The target was a phosphorelay protein from Campylobacter, possibly a single domain of it. The site was a mostly helical surface, with some loop residues, where a patch of isoleucines lay among acidic and basic side chains.

Target sequence: SLDKLIVNLSRDDKFQSNSLELNRIFHNIKTASQYLDLSPIAKLSAIAEDITDRLKSNRTTGVKASNELIDWLLLVADQLQGYLDDIENDEIYLRILNPKIIAIPNEIFN

Starting binder, a nanobody (VHH) of 116 residues: EVKLVESGGGLVQPGGSLRLSCAASGSDFIIYIMGWYRQTPGKQRDLVADIALFGTTDYGDSVKGRFTISRDNTKNTVYLQMNSLKPEDTAVYYCYGWALNGAEYWGQGTQVTVSS

Backbone model:
């Protein structure tokens, strides 16, 4: 699941592979959302793609995602799932953005 | 108040190049995504290119391989290098910014005309 990939960014043996897979997942959500003209989903997934691209580009051993970034990514995943649930339930308006997402962590590495 | 100021438009021959710039001022929030849309008369604005804070880019299909977007975060400025220009690229080009709070910002537009 998306949550398991995110939580395991705290593990040395999973950081690189999970950063890469998360980047691909957020990219795919972004491109699908752009095709479907779902702007809030496209914007949020573009930010997640941008951040996970920075994670996957790190080549230093022993470096992993900070707890703050993991918490932030879990909020993003919950928000994206919420948007999908709203669409599946034919809601007129998508739910509002969780305000905690606005504050991107200053430190993304431990 | 947030202000996006474009520059660099003009008239150019087919096959030529132009470089557009857009500087943002007055924002209390990070403008996470910056980029360019273009519009021809009677049509909606189409994405040309955008770039996120750490450099992830997105391009419209018709400009891939010919246009390059870049960003200087110290100057809050986005650039669009437009190579191999075609008459179809003729449009008004609008600078665009999107902040995490959901706010969208638009420049006043700069005309690009590709004509022999």
């Amino acid at each position: 699941s998306l949550d398991k990939l995110i939580v395991n960014l705290s593990r040395d043996d999973k950081f690189q592979s999970n950063s890469l897979e998360l980047n691909r997942i957020f990219h795919n959500i972004k491109t699908a959302s752009q095709y479907l003209d779902l702007s809030p989903i496209a914007k949020l997934s573009a930010i997640a793609e941008d951040i996970t691209d920075r994670l996957k580009s790190n080549r230093t051993t022993g470096v992993k995602a900070s707890n703050e970034l993991i918490d932030w990514l879990l909020l993003v995943a919950d928000q994206l799932q919420g948007y999908l649930d709203d669409i599946e339930n034919d809601e007129i308006y998508l739910r509002i953005l969780n305000p905690k997402i606005i504050a991107i962590p200053n430190e993304i590495f431990n | 108040e947030v202000k996006l100021v474009e520059s660099g438009g003009g008239l150019v021959q087919p096959g030529g190049s132009l470089r557009l710039s857009c500087a943002a001022s007055g924002s209390d929030f990070i403008i996470y995504i910056m980029g360019w849309y273009r519009q021809t008369p009677g049509k909606q604005r189409d994405l040309v290119a955008d770039i996120a804070l750490f450099g992830t880019t997105d391009y419209g299909d018709s400009v891939k391989g010919r246009f390059t977007i870049s960003r200087d975060n110290t100057k809050n400025t986005v650039y669009l290098q437009m190579n191999s220009l075609k008459p179809e690229d003729t449009a008004v080009y609008y600078c665009y910014g999107w902040a995490l709070n959901g706010a969208e910002y638009w420049g006043q537009g700069t005309q690009v005309t590709v004509s022999s």

Residues are numbered sequentially along each chain, not by an antibody scheme. All structures and effects on binding were computed predictions, presumably reasonable guesses but never measured.

At the start, the binder's Tyr32 in CDR1 and Ala52, Phe54, Gly55 and Thr56 in CDR2 surrounded target Asp50, while its Asp58 reached target Lys30 and Gln34. In CDR3, Tyr96 and Trp98 met target Lys43, and Trp98 and Leu100 rested on the isoleucine patch. Each design was made from, and compared with, the best one so far, called the reference.

With lysine in place of Thr56 and valine in place of Asn101, the binder was predicted to grip the target far worse. Thr56 had lain against target Glu49 and Asp50, hydrogen bonding to the latter through both backbone and side chain, while Asn101 in CDR3 only grazed target Ile102. Although lysine might seem suited to acidic neighbours, the design had no reliable placement, and neither substitution could be singled out.

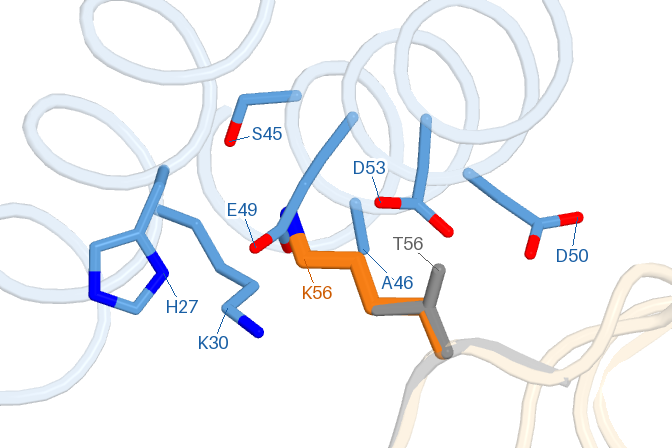
Lysine (orange) in place of Thr56 (gray), overlaid on the reference pose, with target residues including Glu49, Asp50 and Asp53 in blue. Only one of the repeated predictions is pictured each time, with dashes for its possible hydrogen bonds; the text follows the consensus of the predictions, so the two can differ.

As far as predicted binding went, lysine in place of Thr56 with histidine in place of Asn101 was strongly detrimental. Again no dependable pose emerged. The shared lysine was the likelier cause, perhaps because a long, flexible side chain could not reproduce threonine's close hydrogen bond to target Asp50.

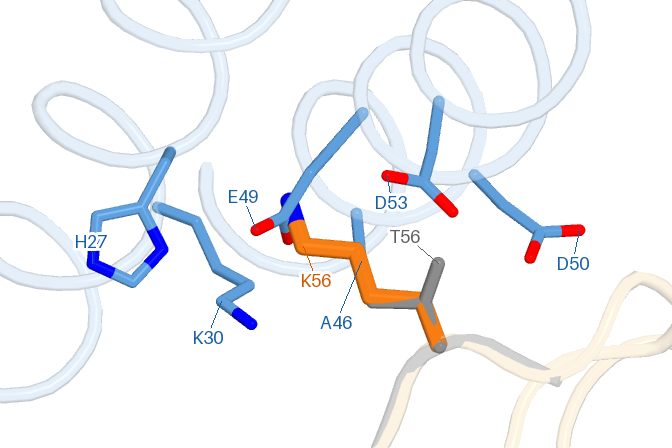
Lysine in place of Thr56, overlaid on the reference pose near target Lys30, Glu49 and Asp50.

The call for phenylalanine in place of Trp98 was that predicted binding went up. Both rings lay against target Lys43 and Ile47, so the contacts did not explain the gain, though the smaller ring may have fitted more easily there. This design became the reference.

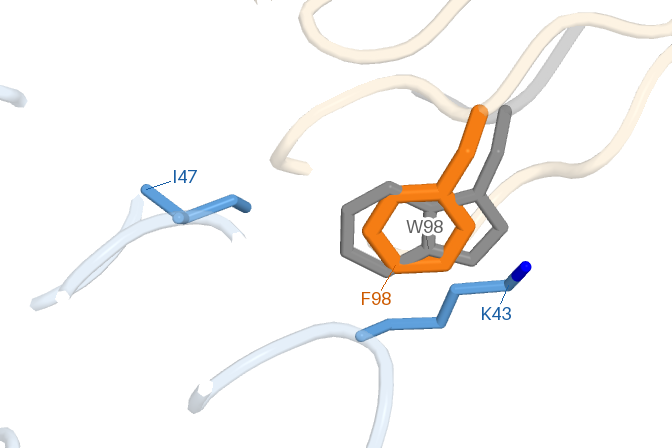
Phenylalanine in place of Trp98, beside target Lys43 and Ile47.

The design with valine in place of Ile33 and aspartate in place of Glu104 was expected to bind far worse. Ile33 in CDR1 had only brushed target Lys43, Ala46 and Ile47, and Glu104 in CDR3 had scarcely reached target Ser39 and Lys43. Each side chain lost just one carbon, and such light contacts did not explain why the binder could no longer be placed reliably.

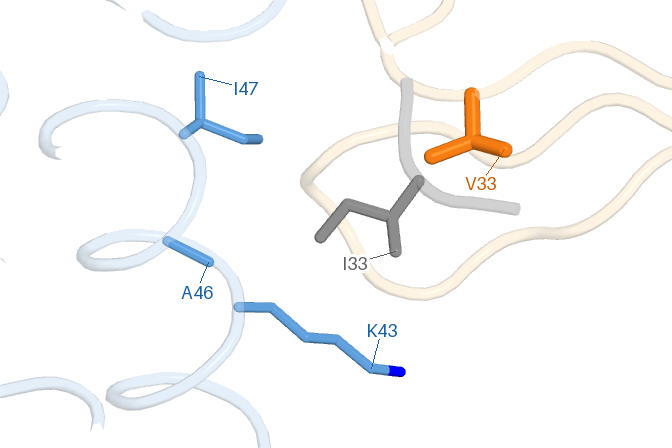
Valine in place of Ile33, near target Lys43, Ala46 and Ile47.

Judged against the reference, the modelled hold with leucine in place of Phe54 was far looser. The ring had rested on target Asp50, Ile51, Arg54 and Ile108, with its backbone bonded to that aspartate. Leucine gave no trustworthy pose, suggesting that this spot needed a broad, flat ring as well as hydrophobicity.

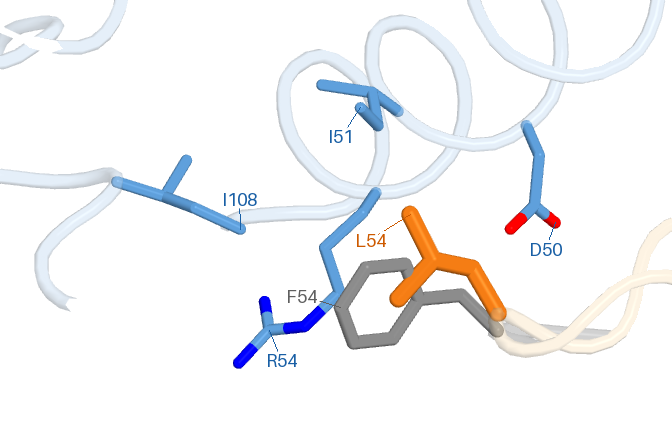
Leucine in place of Phe54, overlaid on the reference pose by target Asp50, Ile51, Arg54 and Ile108.

With tryptophan in place of Tyr32 and valine in place of Ala99, the binder was predicted to grip better. Trp32 kept the hydrogen bond to target Asp50 and the contact with target Ile47 and Ile104, but leaned on target Ile51 instead of the aspartate. An indole plausibly suited this border, covering isoleucines while donating a hydrogen bond. Binder Leu100 also reached target Ile101. Position 99 in CDR3 had no lasting contact before or after, although an indirect effect remained possible. Both substitutions were carried forward.

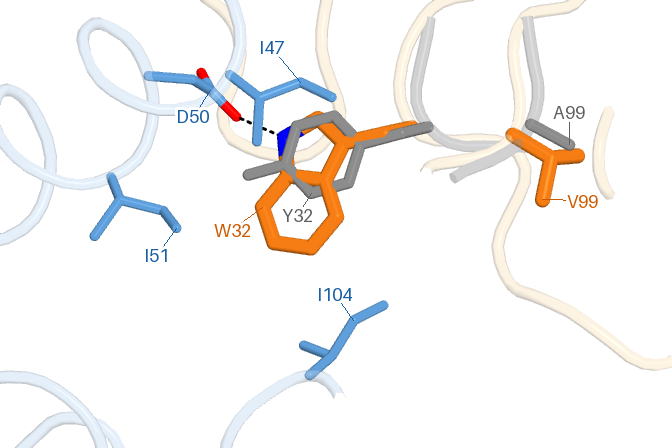
Tryptophan in place of Tyr32 and valine in place of Ala99, with target Ile47, Asp50, Ile51 and Ile104.

For predicted binding, tyrosine in place of Phe98 was about neutral. The ring still sat on target Lys43 and Ile47, while binder Ile33 lost its contact with that lysine. The added hydroxyl apparently found no useful partner, and Phe98 stayed.

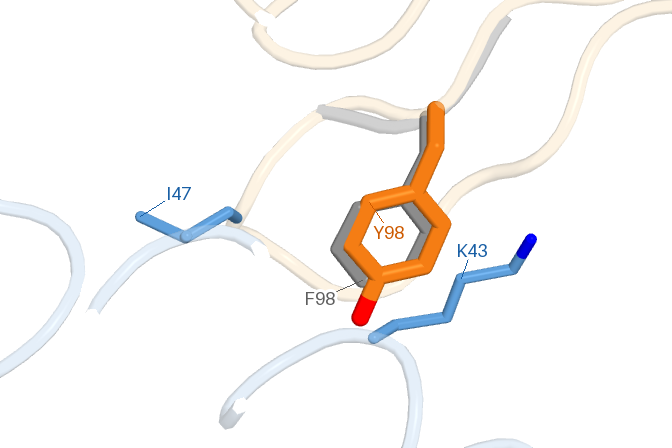
Tyrosine in place of Phe98, beside target Lys43 and Ile47.

The call for aspartate in place of Ile33 and arginine in place of Thr56 was that computed binding fell sharply. No credible pose remained. In the reference, Ile33 lay against target Lys43 and Ile47, and Thr56 bonded to target Asp50. Burying a charge beside the isoleucine or losing threonine's hydroxyl could each have been costly.

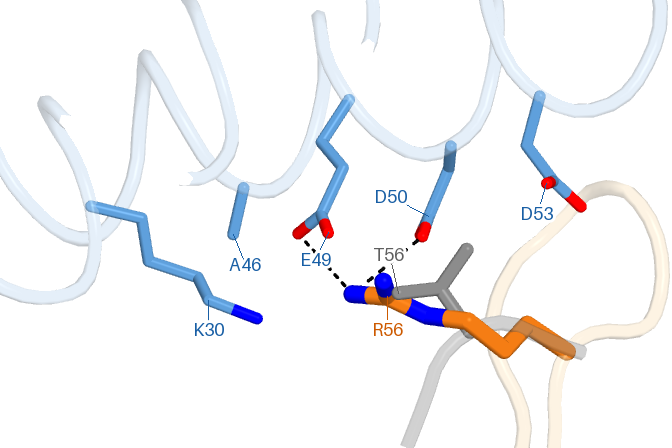
Arginine in place of Thr56, near target Glu49, Asp50 and Asp53.

The design with glutamate in place of the binder's own Asp50 and arginine in place of Thr56 was expected to bind far worse. That CDR2 aspartate had only skimmed target Lys43, and the new pose was too uncertain to read. Long, positive side chains at position 56 had now fared badly in several pairings, which implicated them without isolating them.

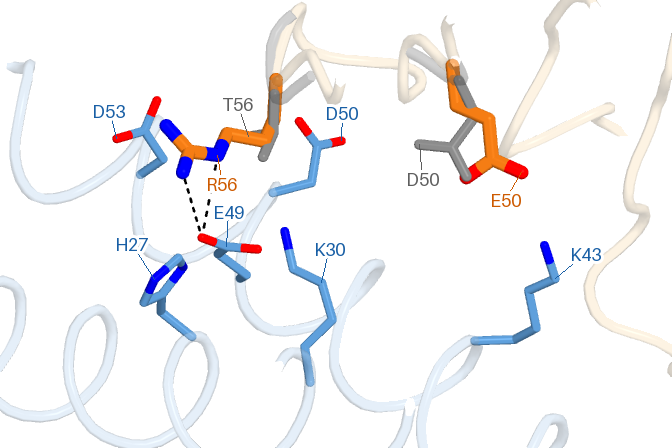
Arginine in place of Thr56 and glutamate in place of binder Asp50, near target Lys43, Glu49 and Asp50.

Against the reference, the modelled hold with leucine in place of Ala52 and threonine in place of Asp58 was far looser. Ala52 had sat directly against target Asp50, and Asp58 had hydrogen bonded to target Gln34. The design lacked a settled pose. Leucine may have crowded the target aspartate, or threonine may have fallen short of the glutamine.

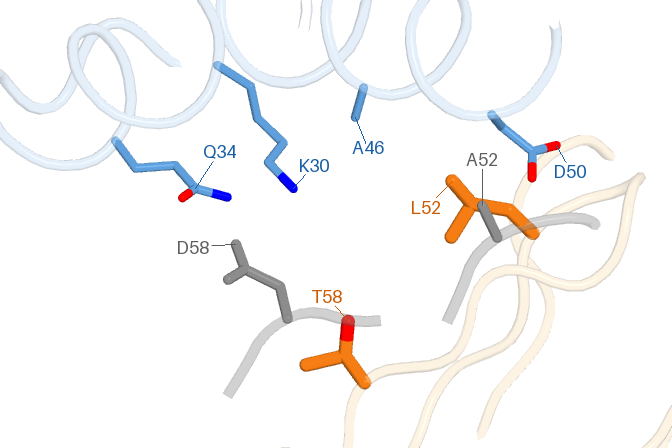
Leucine in place of Ala52 and threonine in place of Asp58, near target Lys30, Gln34 and Asp50.

With histidine in place of Thr56, the binder was predicted to grip about the same. Histidine kept the packing and the backbone bond, but traded the side-chain hydrogen bond to target Asp50 for bonds to target Glu49 and Asp53. Elsewhere, binder Phe54 gained target Ile108, Ile33 slipped off target Lys43 and Ile47, and Asp58 lost target Gln34 and neared the like charge of target Glu49. Gains and losses seemed to cancel, and Thr56 stayed.

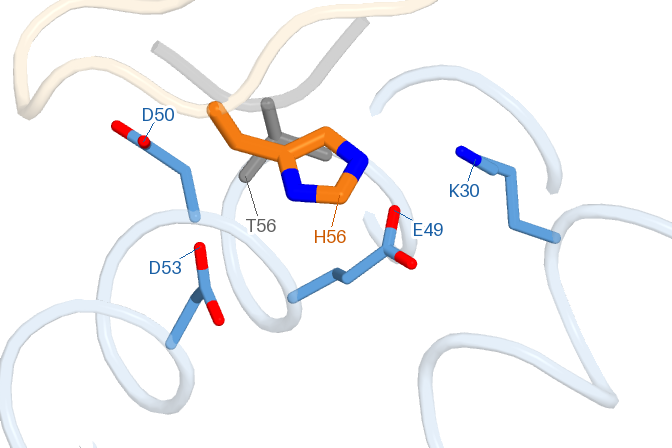
Histidine in place of Thr56, beside target Glu49, Asp50 and Asp53.

As far as predicted binding went, tyrosine in place of Trp32 with tryptophan in place of Phe98 was strongly detrimental. Both restored residues resumed their original contacts, so position 32 gave up target Ile51. Binder Ile33 and Asn101 lost target Ile47 and Ile102 respectively, and Leu53 in CDR2 lost a backbone bond to target Asp50. Val99, the only remaining change from the start, evidently could not sustain the earlier gains alone.

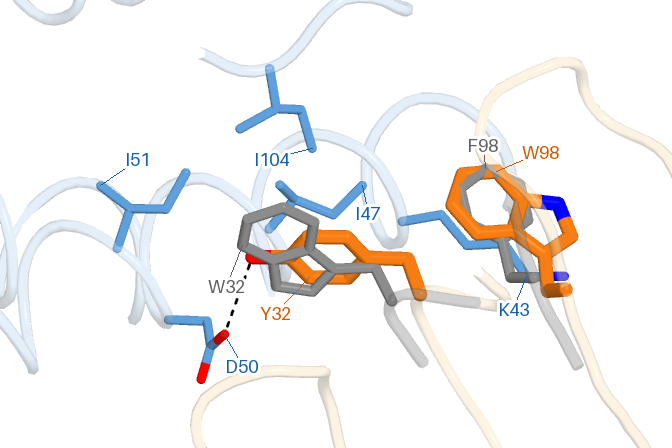
Tyrosine in place of Trp32 and tryptophan in place of Phe98, with target Lys43, Ile47, Asp50 and Ile51.

The call for serine in place of both Leu53 and Tyr96 was that predicted binding stayed roughly flat. Ser53 kept the bond to target Asp50, which used only the backbone. Ser96 gave up tyrosine's contact with target Lys43, which binder Ile33 also left, while Phe54 gained target Ile108. Neither original side chain appeared essential, and the reference was unchanged.

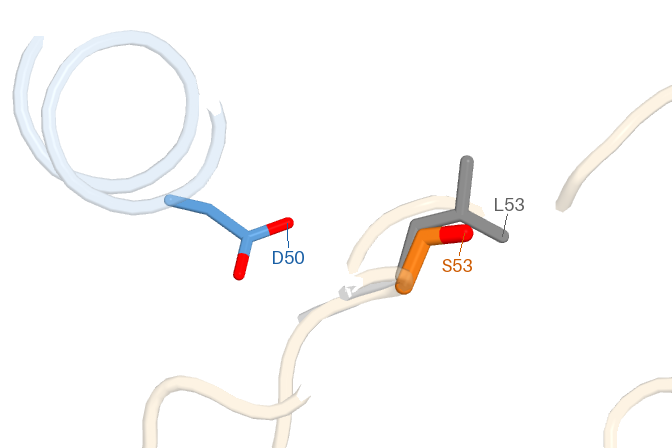
Serine in place of Leu53, beside target Asp50.

The design with asparagine in place of Phe54 and phenylalanine in place of Tyr96 was expected to bind far worse. It could not be positioned with confidence. Tyr96 had rested on target Lys43 but had just appeared dispensable, so the likelier cause was small, polar asparagine replacing the ring that covered target Asp50, Ile51 and Arg54.

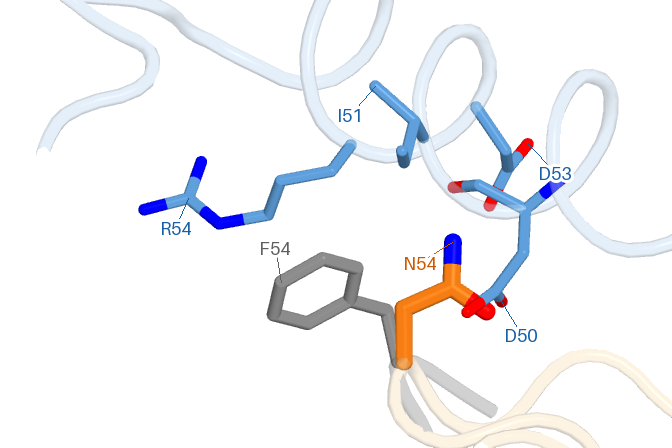
Asparagine in place of Phe54, overlaid on the reference pose by target Asp50, Ile51 and Arg54.

Compared with the reference, the modelled hold with tyrosine in place of Ile33 and asparagine in place of Phe98 was far looser. Both original residues had pressed on target Lys43 and Ile47, and no convincing pose survived. Tyrosine may have been too bulky, or asparagine too polar to cover the isoleucine.

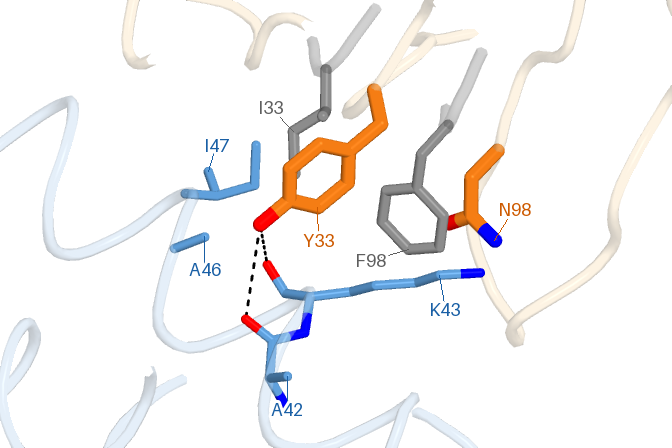
Tyrosine in place of Ile33 and asparagine in place of Phe98, near target Lys43, Ala46 and Ile47.

With tyrosine in place of Phe54 and histidine in place of Tyr96, the binder was predicted to grip better. Tyr54 kept the backbone bond and the contacts with target Asp50, Ile51 and Arg54, and extended to target Ile108. His96 only grazed target Lys43, and binder Ile33 no longer rested on it. The longer aromatic side chain at position 54 was a plausible contributor, but neither substitution was tested alone. Both entered the reference.

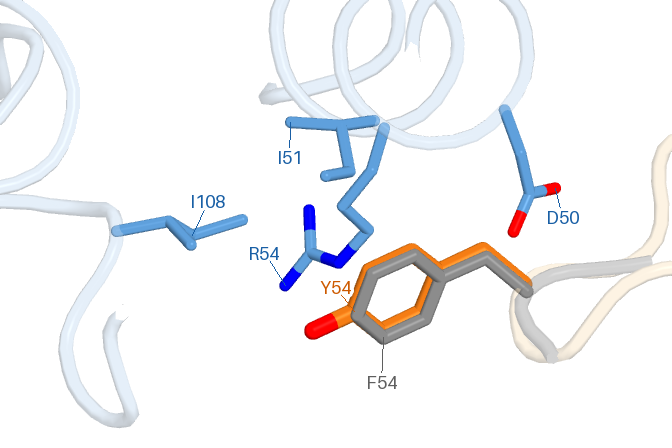
Tyrosine in place of Phe54, beside target Asp50, Ile51, Arg54 and Ile108.

For predicted binding, tyrosine in place of Ala52 with asparagine in place of Thr56 was strongly detrimental. Both positions had fitted closely around target Asp50, and the design had no reliable pose. As with leucine earlier, bulk at position 52 may have pushed CDR2 away, although losing threonine's hydroxyl could also have mattered.

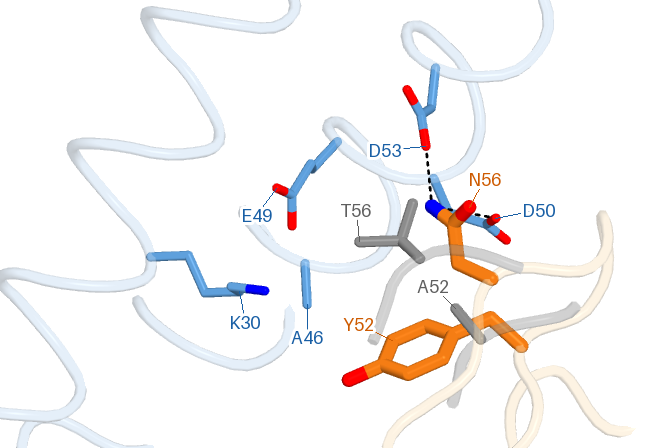
Asparagine in place of Thr56 and tyrosine in place of Ala52, near target Ala46, Glu49 and Asp50.

The call for glutamate in place of His96 and tyrosine in place of Leu100 was that computed binding dropped steeply. Glu96 formed a salt bridge with target Lys43. However, Tyr100 left target Ile47 and Ile101 for Ile102, keeping only Ile104, and binder Trp32 lost its hydrogen bond to target Asp50. The new charge pair apparently did not make up for the disturbed fit.

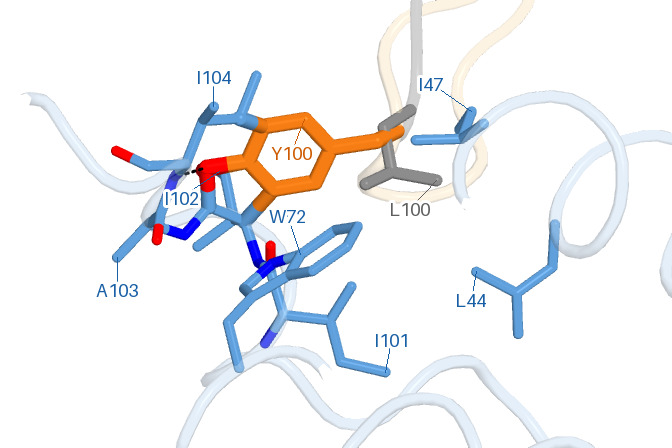
Tyrosine in place of Leu100, near target Ile47, Ile101, Ile102 and Ile104.

The design with phenylalanine in place of Tyr54 and tryptophan in place of Phe98 was expected to bind far worse. Position 54 lost target Ile108, Trp98 still lay on target Lys43 and Ile47, and binder Leu100 gained target Ile102. The direction agreed with earlier designs, but these modest shifts did not explain the size of the drop.

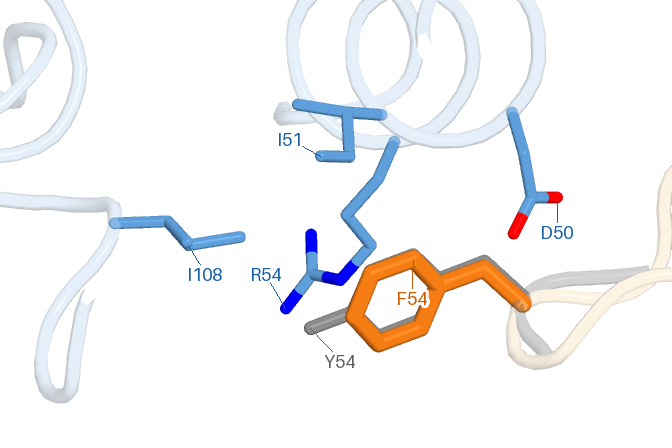
Phenylalanine in place of Tyr54, beside target Asp50, Ile51, Arg54 and Ile108.

The best design overall carried Trp32, Tyr54, His96, Phe98 and Val99. It was predicted to bind far better than the starting nanobody, with a confidently modelled interface.

Final sequence: EVKLVESGGGLVQPGGSLRLSCAASGSDFIIWIMGWYRQTPGKQRDLVADIALYGTTDYGDSVKGRFTISRDNTKNTVYLQMNSLKPEDTAVYYCHGFVLNGAEYWGQGTQVTVSS

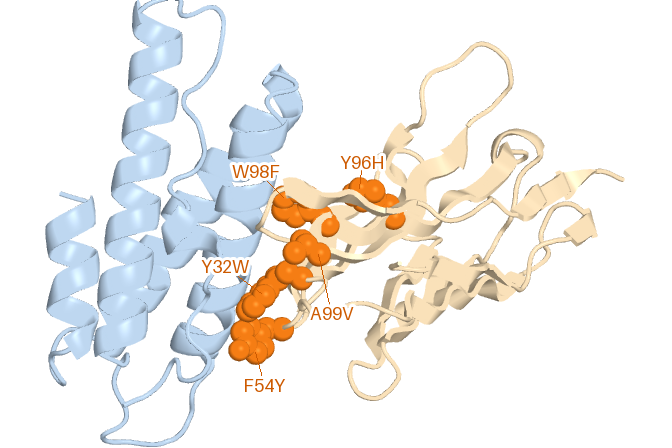
The final complex, with the target pale blue, the binder pale orange and side chains that differ from the start as orange spheres.

The predictions favored a binder that enclosed target Asp50 and covered the neighbouring isoleucines. The backbone of binder residues 53 to 56 bonded to that aspartate, as did the side chains of Trp32 and Thr56. The preferred pattern was tryptophan at 32, a small residue at 52, an aromatic ring at 54 (tyrosine in the best design), and threonine or histidine at 56. Binder Ile33, Leu100 and a phenylalanine or tyrosine at 98 covered target Ile47, while Asp58 paired with target Lys30 and Gln34. Binder positions 53 and 96 appeared more forgiving.

The clearest things to avoid were leucine at 54 and, less severely, tryptophan at 98. On the weaker evidence of paired substitutions, the predictions also disfavored lysine, arginine or asparagine at 56, bulk at 52, asparagine at 54 or 98, tyrosine at 100, and every replacement tried for Ile33.